# Nanobody vs. a bacterial nucleotidyltransferase domain: reading the interface one variant at a time

The chemical problem here is a mixed surface. The site offers a greasy patch of Phe, Leu and Val side chains, with acidic Asp residues close by. A binder has to cover the first with hydrophobic side chains and answer the second with positive charge, without letting either kind of group land in the wrong place.

The target is a nucleotidyltransferase domain-containing protein from Bacteria, and the binder is a nanobody (VHH). Structures and binding changes alike come from a computational model; nobody has measured them. Residues are counted straight along each chain, not by an antibody numbering scheme.

Target sequence: MGESSTSPTIVSRWLQSLPALLRRRHVSAAYLFGSWARGDADALSDVDLIVVAPSTRPFVDRFRDYPELLRSPVGIDLLIYTPEEFSRERRRNRFVRHAVREARRLV

Starting nanobody: QVQLQESGGGLVQAGGSLRLSCAASGSWSWFTPIGWYRQAPGKQREFVAISFGGLRYYAGSVKGRFTISRDNAKNTVYLQMNSLEPEDTAVYYCNVRRDEIDYWGQGTQVTVSA

This is the structural model for those sequences.
């Protein structure tokens, strides 16, 4: 689908590069959810992202393995789980269940 | 040295909302990690949310209900807390990490009644 000539979608182009970026970091899965997944985002909408990857870091520090995300043209709301944690959160966390139901899988 | 002062805590019924603020001394860069932790009675301090460059990173238990934001011109970070539950009752601490040193505020009490 062609984009409007008056509203360039820098965020959309960045999102198109995101799967390759995440694969280079050897993630097990990645899910784009929220307004970008539903198709109702605008250029100012935050990107909502769940990353599933093995990690030995404490939860609070896992984002440090993804320095490229700091260069995002818009804000990123990020969750990073190990595969085992993600399995539990899908069962136990209403927010995560809803997010995954609407998500587009990027990896 | 960095001095931090939290405000906005209080008593609220379950389902309610509060907005916490943390005013800080000194100047900040976009890349200075600034966040929130909380400590419930008898429990260890736990991570809530952090803002770092273009990233906002949340504990899974609060994602979708809490939103961190920052205003670098005012040296202030905010935590918007919606859909509060009794399990959110805790002292909330602002944290700034600068030059590998963590600076903490004195905390603000949030109490969520059933």
């Amino acid at each position: 689908m062609g984009e409007s000539s008056t509203s360039p979608t820098i965020v959309s182009r960045w999102l198109q590069s995101l799967p390759a970026l995440l694969r280079r970091r050897h993630v097990s899965a990645a899910y784009l959810f929220g307004s970008w997944a539903r198709g109702d985002a605008d250029a100012l909408s935050d990107v909502d992202l769940i990353v599933v990857a093995p990690s030995t870091r404490p939860f609070v520090d896992r984002f440090r393995d993804y320095p490229e995300l700091l260069r995002s043209p818009v804000g990123i709301d990020l969750l990073i789980y190990t595969p085992e944690e993600f399995s539990r959160e899908r069962r136990r966390n209403r927010f995560v269940r809803h997010a995954v139901r609407e998500a587009r899988r990027l990896v | 040295q960095v001095q931090l002062q939290e405000s906005g805590g209080g008593l609220v019924q379950a389902g309610g909302s509060l907005r916490l603020s943390c005013a800080a001394s000194g100047s900040w860069s976009w890349f200075t990690p600034i966040g929130w932790y909380r400590q419930a009675p008898g429990k260890q301090r736990e991570f809530v949310a952090i803002s770092f460059g273009g990233l906002r990173y949340y504990a899974g238990s609060v994602k979708g209900r809490f939103t961190i934001s920052r205003d670098n011109a005012k040296n202030t970070v905010y935590l918007q807390m919606n859909s509060l539950e009794p399990e959110d009752t805790a002292v909330y601490y602002c944290n700034v990490r600068r030059d590998e040193i963590d600076y903490w505020g004195q905390g603000t009490q949030v109490t969520v009644s059933a």

In the starting model, CDR2 does most of the work. The binder's Phe52, Leu55 and Tyr57 cover the target's Phe59, Phe63, Leu70 and neighbors, while the binder's Arg56 pairs with the target's Asp46 and Asp77. Framework residues Phe47 and Lys63 add contacts at the edge. Each variant below is built on the baseline, meaning the best design so far, so try guessing each result before reading on.

## 1. Gly54Pro/Tyr58Thr/Ile101Arg

Gly54, in CDR2, shares a backbone-to-backbone hydrogen bond with the target's Ile76. Tyr58, also in CDR2, rests against Asp77, and Ile101 in CDR3 has no lasting contact with the target. The variant is predicted to boost binding by a large margin and becomes the baseline. Pro54 keeps the hydrogen bond and now also covers Leu70, Thr58 makes only glancing contacts, and Arg101 still touches nothing steadily. The extra hydrophobic surface at 54 may help, though the three mutations are not separated.

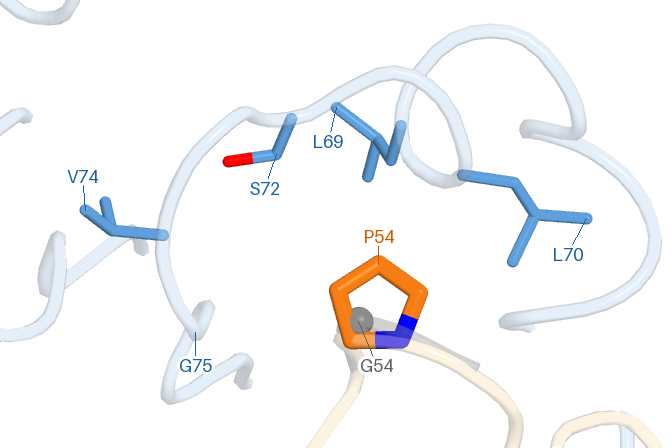
Gly54Pro near target residues Leu69, Leu70, Ser72, Val74 and Gly75, with the old side chain in gray, the new one in orange and the target in blue. Only one of the repeated predictions is pictured each time, with dashes for its possible hydrogen bonds; the text counts only contacts that most of the models share.

## 2. Leu55Phe/Arg56Tyr/Tyr57Val/Ala59Tyr

All four positions are in CDR2. Leu55 sits against the target's Phe63, Leu69, Leu70 and Ile76. Arg56 forms a salt bridge with Asp46, and Tyr57 covers a broad stretch from Phe59 to Ile80 while its side chain hydrogen-bonds to the backbone of Phe59. Ala59 makes only slight contact. This variant scores far below the baseline, which stays in place. The model finds no binding arrangement it trusts, so there are no new contacts to read. One likely factor is the loss of Arg56's positive charge opposite Asp46.

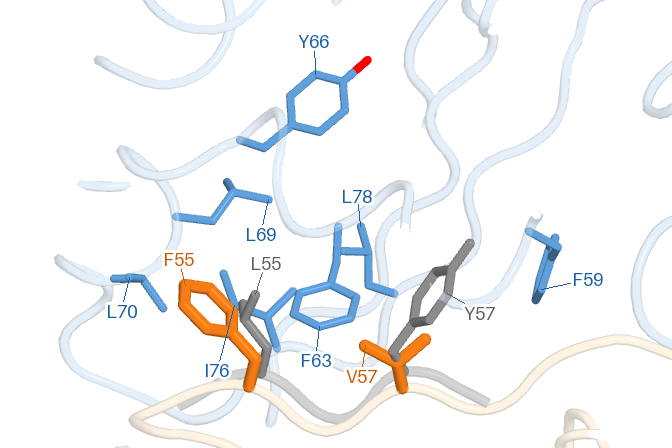
Tyr57Val and Leu55Phe laid onto the baseline's pose, near target residues Phe59, Phe63, Tyr66, Leu69, Leu70, Ile76 and Leu78.

## 3. Pro54Ala/Leu55Gln/Tyr57Glu/Ala59Pro

The same stretch of CDR2 changes again: Pro54 against Leu70, Leu55 and Tyr57 over the hydrophobic patch, and Ala59 at its margin. The calculation strongly disfavors the variant, and the baseline is unchanged. Again the model cannot place the binder with confidence. Glu57 probably hurts, since it brings a negative charge to a spot surrounded by Phe59, Val60 and Phe63.

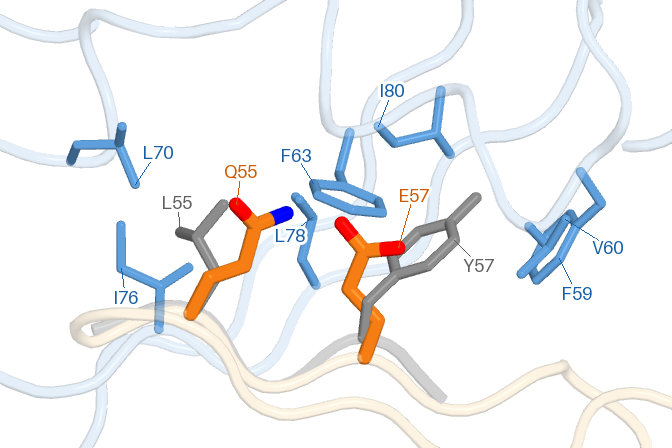
Tyr57Glu and Leu55Gln laid onto the baseline's pose, near target residues Phe59, Val60, Phe63, Leu70, Ile76, Leu78 and Ile80.

## 4. Phe52Leu/Pro54Trp/Tyr57Leu

Phe52 covers the target's Phe63 and Leu70, Pro54 also meets Leu70, and Tyr57 spans the patch around Phe59 and Phe63. All three replacements are hydrophobic. Even so, the variant is predicted to be strongly deleterious and is not carried forward. No dependable pose emerges, and the baseline's contacts don't explain why such greasy substitutes should fail together.

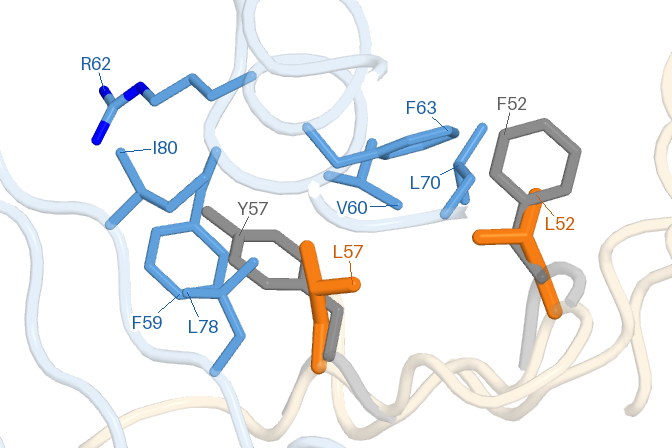
Tyr57Leu and Phe52Leu near target residues Phe59, Val60, Arg62, Phe63, Leu70, Leu78 and Ile80.

## 5. Pro54Ser/Leu55Ile/Tyr57Ile/Thr58Tyr

Pro54, Leu55 and Tyr57 hold the hydrophobic contacts already described, and Thr58 only grazes the target. The variant scores plainly below the baseline, which is kept, but this time the model does give a usable pose. Ser54 retains the backbone bond to Ile76 and adds side-chain hydrogen bonds to the backbone of Leu69 and Leu70. Ile55 meets Leu69, Leu70 and Leu78, Ile57 keeps only Phe59 and Phe63, and Tyr58 returns to Asp77. The binder's Lys63 gains a salt bridge with Asp48. A plausible cost is the hydrophobic surface given up at 54 and 57, which the new polar contacts may not repay.

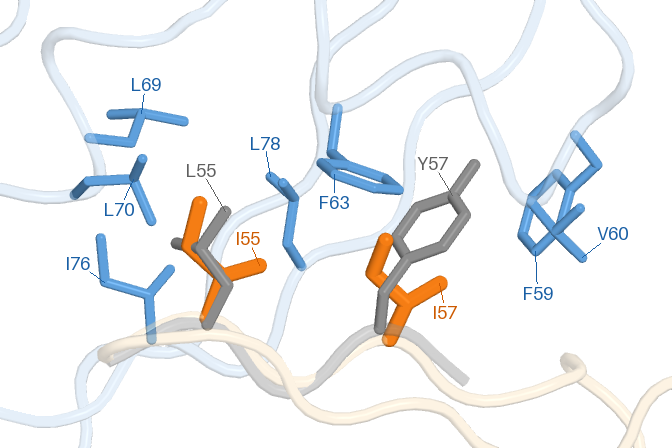
Tyr57Ile and Leu55Ile near target residues Phe59, Val60, Phe63, Leu69, Leu70, Ile76 and Leu78.

## 6. Leu55Tyr/Arg56Ala/Tyr57Ile

Here the mutations replace Leu55 on the Phe63 and Leu70 surface, Arg56 with its salt bridge to Asp46, and Tyr57 with its wide hydrophobic footprint. The variant is computed to be highly unfavorable, so the baseline holds. The binder has no reliable placement in the model. Ala56 carries no charge to offer Asp46, which is a probable contributor.

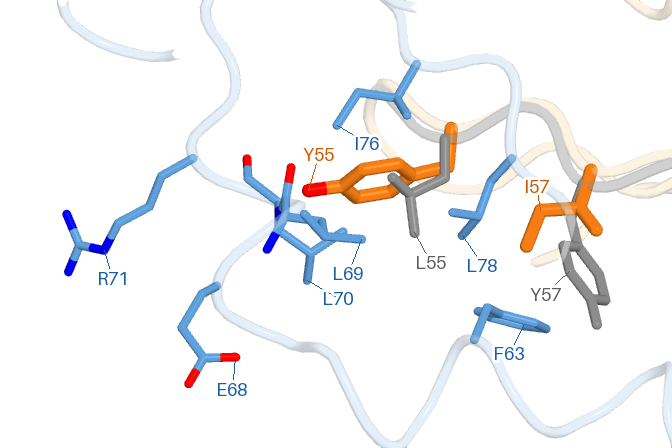
Leu55Tyr and Tyr57Ile laid onto the baseline's pose, near target residues Phe63, Glu68, Leu69, Leu70, Arg71, Ile76 and Leu78.

## 7. Pro54Asp/Leu55Gln/Tyr57Ile

Pro54 and Leu55 both lie against the target's Leu70, and Tyr57 again covers Phe59, Phe63 and their neighbors. This variant is predicted to diminish binding severely, and the baseline does not move. No credible complex is produced. Asp54 and Gln55 place charge and polarity where the baseline has hydrophobic contact, which likely works against the design.

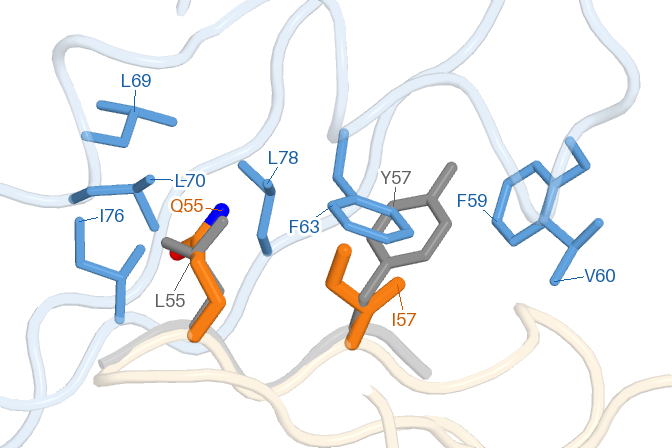
Tyr57Ile and Leu55Gln laid onto the baseline's pose, near target residues Phe59, Val60, Phe63, Leu69, Leu70, Ile76 and Leu78.

## 8. Leu55Val/Tyr57Asn/Arg97Tyr

Two of these mutations are in CDR2, at the hydrophobic positions 55 and 57. The third is in CDR3, where Arg97 lightly touches the target's Arg64. The calculation comes out heavily against the variant, leaving the baseline as it is. The model again offers no pose worth interpreting. Asn57 is small and polar, so it probably makes a poor substitute for Tyr57 among Phe59, Phe63 and Leu78.

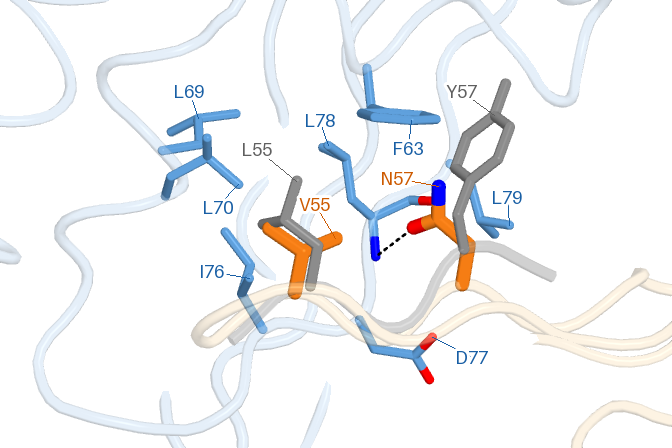
Tyr57Asn and Leu55Val near target residues Phe63, Leu69, Leu70, Ile76, Asp77, Leu78 and Leu79.

## 9. Pro33Gly/Phe52Ile/Tyr57Ile

Pro33, in CDR1, just reaches the target's Arg64. Phe52 covers Phe63 and Leu70, and Tyr57 combines its broad packing with the side-chain hydrogen bond to the backbone of Phe59. The variant is predicted to be strongly beneficial and replaces the baseline. Gly33 has no steady contact, Ile52 keeps Phe63 but not Leu70, and Ile57 keeps Phe59, Phe63 and Leu78 without the hydrogen bond. The binder's Ile50 shifts from Phe63 to Val60. On paper these are mostly losses, so the contacts don't account for the gain.

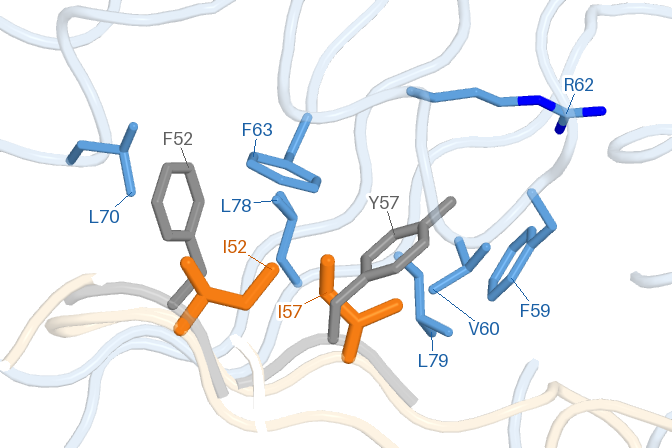
Tyr57Ile and Phe52Ile near target residues Phe59, Val60, Arg62, Phe63, Leu70, Leu78 and Leu79.

## 10. Phe31Met/Ile50Asp/Pro54Gln/Arg97His

In the new baseline, Phe31 of CDR1 sits on the target's Leu70, Ile50 of CDR2 on Val60, and Pro54 on Leu70 and Ser72. Arg97 of CDR3 forms a salt bridge with Asp61, despite the like charge of Arg64 nearby. The variant scores far below this baseline and is dropped. Its pose is not trustworthy. Asp50 would set a negative charge against hydrophobic Val60, a likely penalty.

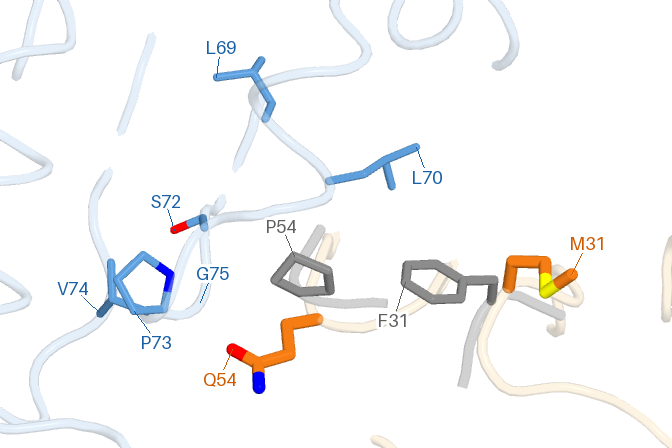
Pro54Gln and Phe31Met laid onto the baseline's pose, near target residues Leu69, Leu70, Ser72, Pro73, Val74 and Gly75.

## 11. Ile52Thr/Ile57Gly/Arg97Glu

Ile52 contacts the target's Phe63, Ile57 contacts Phe59, Phe63 and Leu78, and Arg97 pairs with Asp61. The variant is predicted to be very deleterious, and the baseline remains. The model fails to settle on an interface. Glu97 reverses the charge facing Asp61, so attraction probably becomes repulsion.

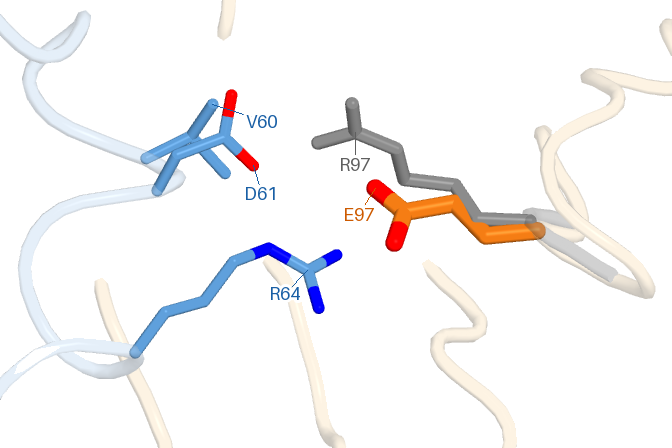
Arg97Glu laid onto the baseline's pose, near target residues Val60, Asp61 and Arg64.

## 12. Arg56Phe/Ile57Met/Arg97Tyr

Arg56 now bridges both Asp46 and Asp77 on the target, Ile57 lies on Phe59, Phe63 and Leu78, and Arg97 pairs with Asp61. The calculation disfavors the variant by a wide margin; the baseline is retained. The nanobody adopts a different pose, in which Phe56 has no steady contact, Met57 meets Phe59 and Val60, and Tyr97 covers Phe63, Arg64 and Leu70. Hydrophobic contact survives, but both arginines' salt bridges are gone, which may be what costs the design.

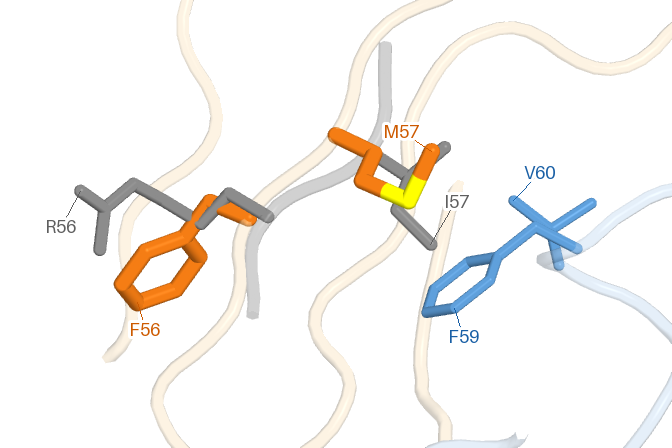
Ile57Met and Arg56Phe near target residues Phe59 and Val60, with the old binder laid onto the new pose.

## 13. Leu55His/Arg56Phe/Arg97Tyr

Leu55 contacts the target's Phe63, Leu69, Leu70 and Ile76, while Arg56 and Arg97 supply the salt bridges to Asp46, Asp77 and Asp61. The variant is computed to be strongly unfavorable, and the baseline stands. There is no firm pose to examine. Neither Phe56 nor Tyr97 can replace the lost positive charge, a reasonable partial explanation.

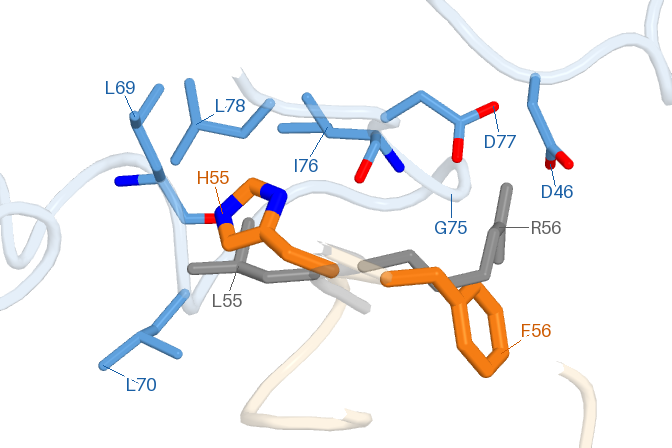
Leu55His and Arg56Phe laid onto the baseline's pose, near target residues Asp46, Leu69, Leu70, Gly75, Ile76, Asp77 and Leu78.

## 14. Ile52Asn/Arg56Asn/Ile57Leu/Arg97Gln

These mutations alter two hydrophobic contacts, at 52 and 57, and both arginines that face the target's Asp residues. Predicted binding falls sharply, so the baseline is kept. The binder moves to another part of the target: Asn52 meets Phe95, Asn56 scarcely reaches it, Leu57 contacts Phe33, Phe95, His98 and Ala99, and Gln97 hydrogen-bonds to the backbone of Arg92 and Arg94. With Asn and Gln in place of the arginines, the charge that pairs with the original site is missing, which may be why that site is abandoned.

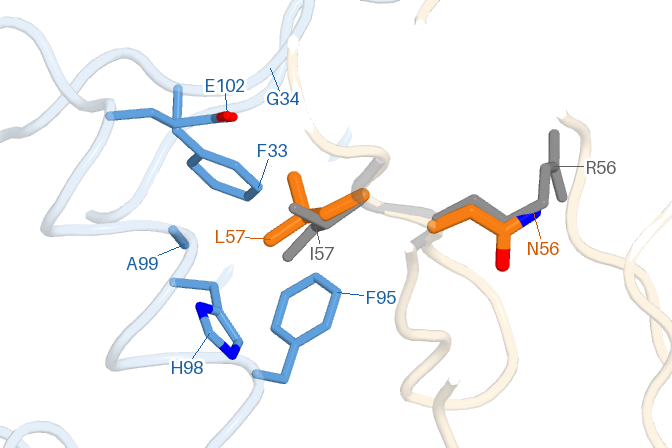
Ile57Leu and Arg56Asn near target residues Phe33, Gly34, Phe95, His98, Ala99 and Glu102, with the old binder laid onto the new pose.

## 15. Ile57Lys/Thr58Asp/Arg97Gln

Ile57 rests on the target's Phe59, Phe63 and Leu78, Thr58 makes slight contact beside it, and Arg97 pairs with Asp61. This variant is predicted to weaken binding greatly and does not displace the baseline. The model has no confident answer for how it would sit. Lys57 probably suffers from putting a charge against a hydrophobic surface.

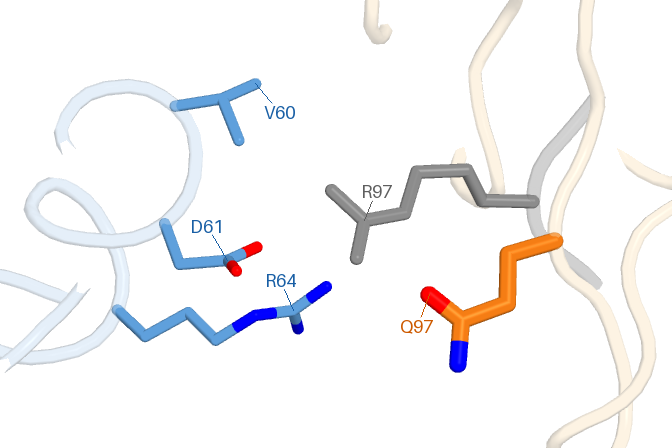
Arg97Gln laid onto the baseline's pose, near target residues Val60, Asp61 and Arg64.

## 16. Trp28Ile/Leu55Ile/Asp99Arg/Asp102Glu

Only Leu55 touches the target steadily, at Phe63, Leu69, Leu70 and Ile76. Trp28 in CDR1 and Asp99 and Asp102 in CDR3 do not. The variant scores plainly above the baseline and takes its place. Ile55 keeps Phe63, Leu69 and Leu70 and exchanges Ile76 for Leu78, while the other three positions still lack steady contact. Ile is as hydrophobic as Leu and similar in size, which fits the preserved packing, but the contacts don't show where the gain comes from.

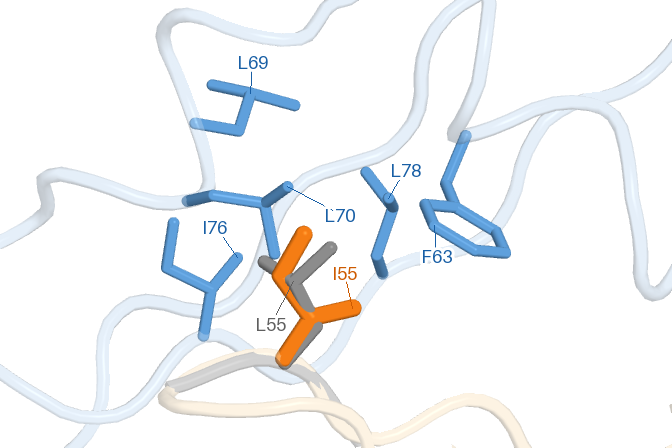
Leu55Ile near target residues Phe63, Leu69, Leu70, Ile76 and Leu78.

## The best design

This last variant is the overall best, with predicted binding far stronger than that of the starting nanobody.

Final nanobody: QVQLQESGGGLVQAGGSLRLSCAASGSISWFTGIGWYRQAPGKQREFVAISIGPIRITAGSVKGRFTISRDNAKNTVYLQMNSLEPEDTAVYYCNVRRREREYWGQGTQVTVSA

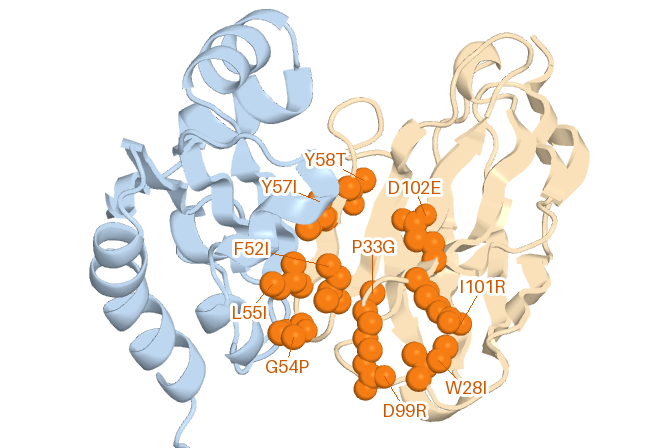
The whole final complex, with the target in pale blue, the binder in pale orange and the side chains that differ from the start as orange spheres.

## What this target wants from a binder

The predictions favor a hydrophobic CDR2 flanked by positive charge. Mutations always came in groups, so every lesson about a single position is tentative.

At 55, Leu and Ile both appear in leading designs, although Ile also appears in a losing one; Phe, Tyr, Val, Gln and His occur only in losing variants. At 57, Tyr and Ile can both work, but Ile's fate depends on its companions. Charged Glu and Lys, polar Asn and tiny Gly are poor bets there, and Val, Leu and Met also failed in company, so being hydrophobic is not enough. Position 52 accepts Phe or Ile, while Leu, Thr and Asn appear only in failures. Pro54 is worth keeping: Ala, Ser, Asp, Gln and Trp all arrived in losing combinations.

Arg56, facing the target's Asp46 and Asp77, and Arg97, facing Asp61, look like the charges to protect. Every variant that replaces either one is predicted to bind far worse, though always alongside other mutations. Phe31 and Ile50 add hydrophobic contact, and the one variant that changed them failed. Phe47, Lys63 and the backbone of Gly60 support the final interface but were never varied, so their importance is untested even in the model.

The main things to avoid are charge or strong polarity against the target's Phe59, Phe63 and Leu70, and the loss of positive charge opposite its Asp residues.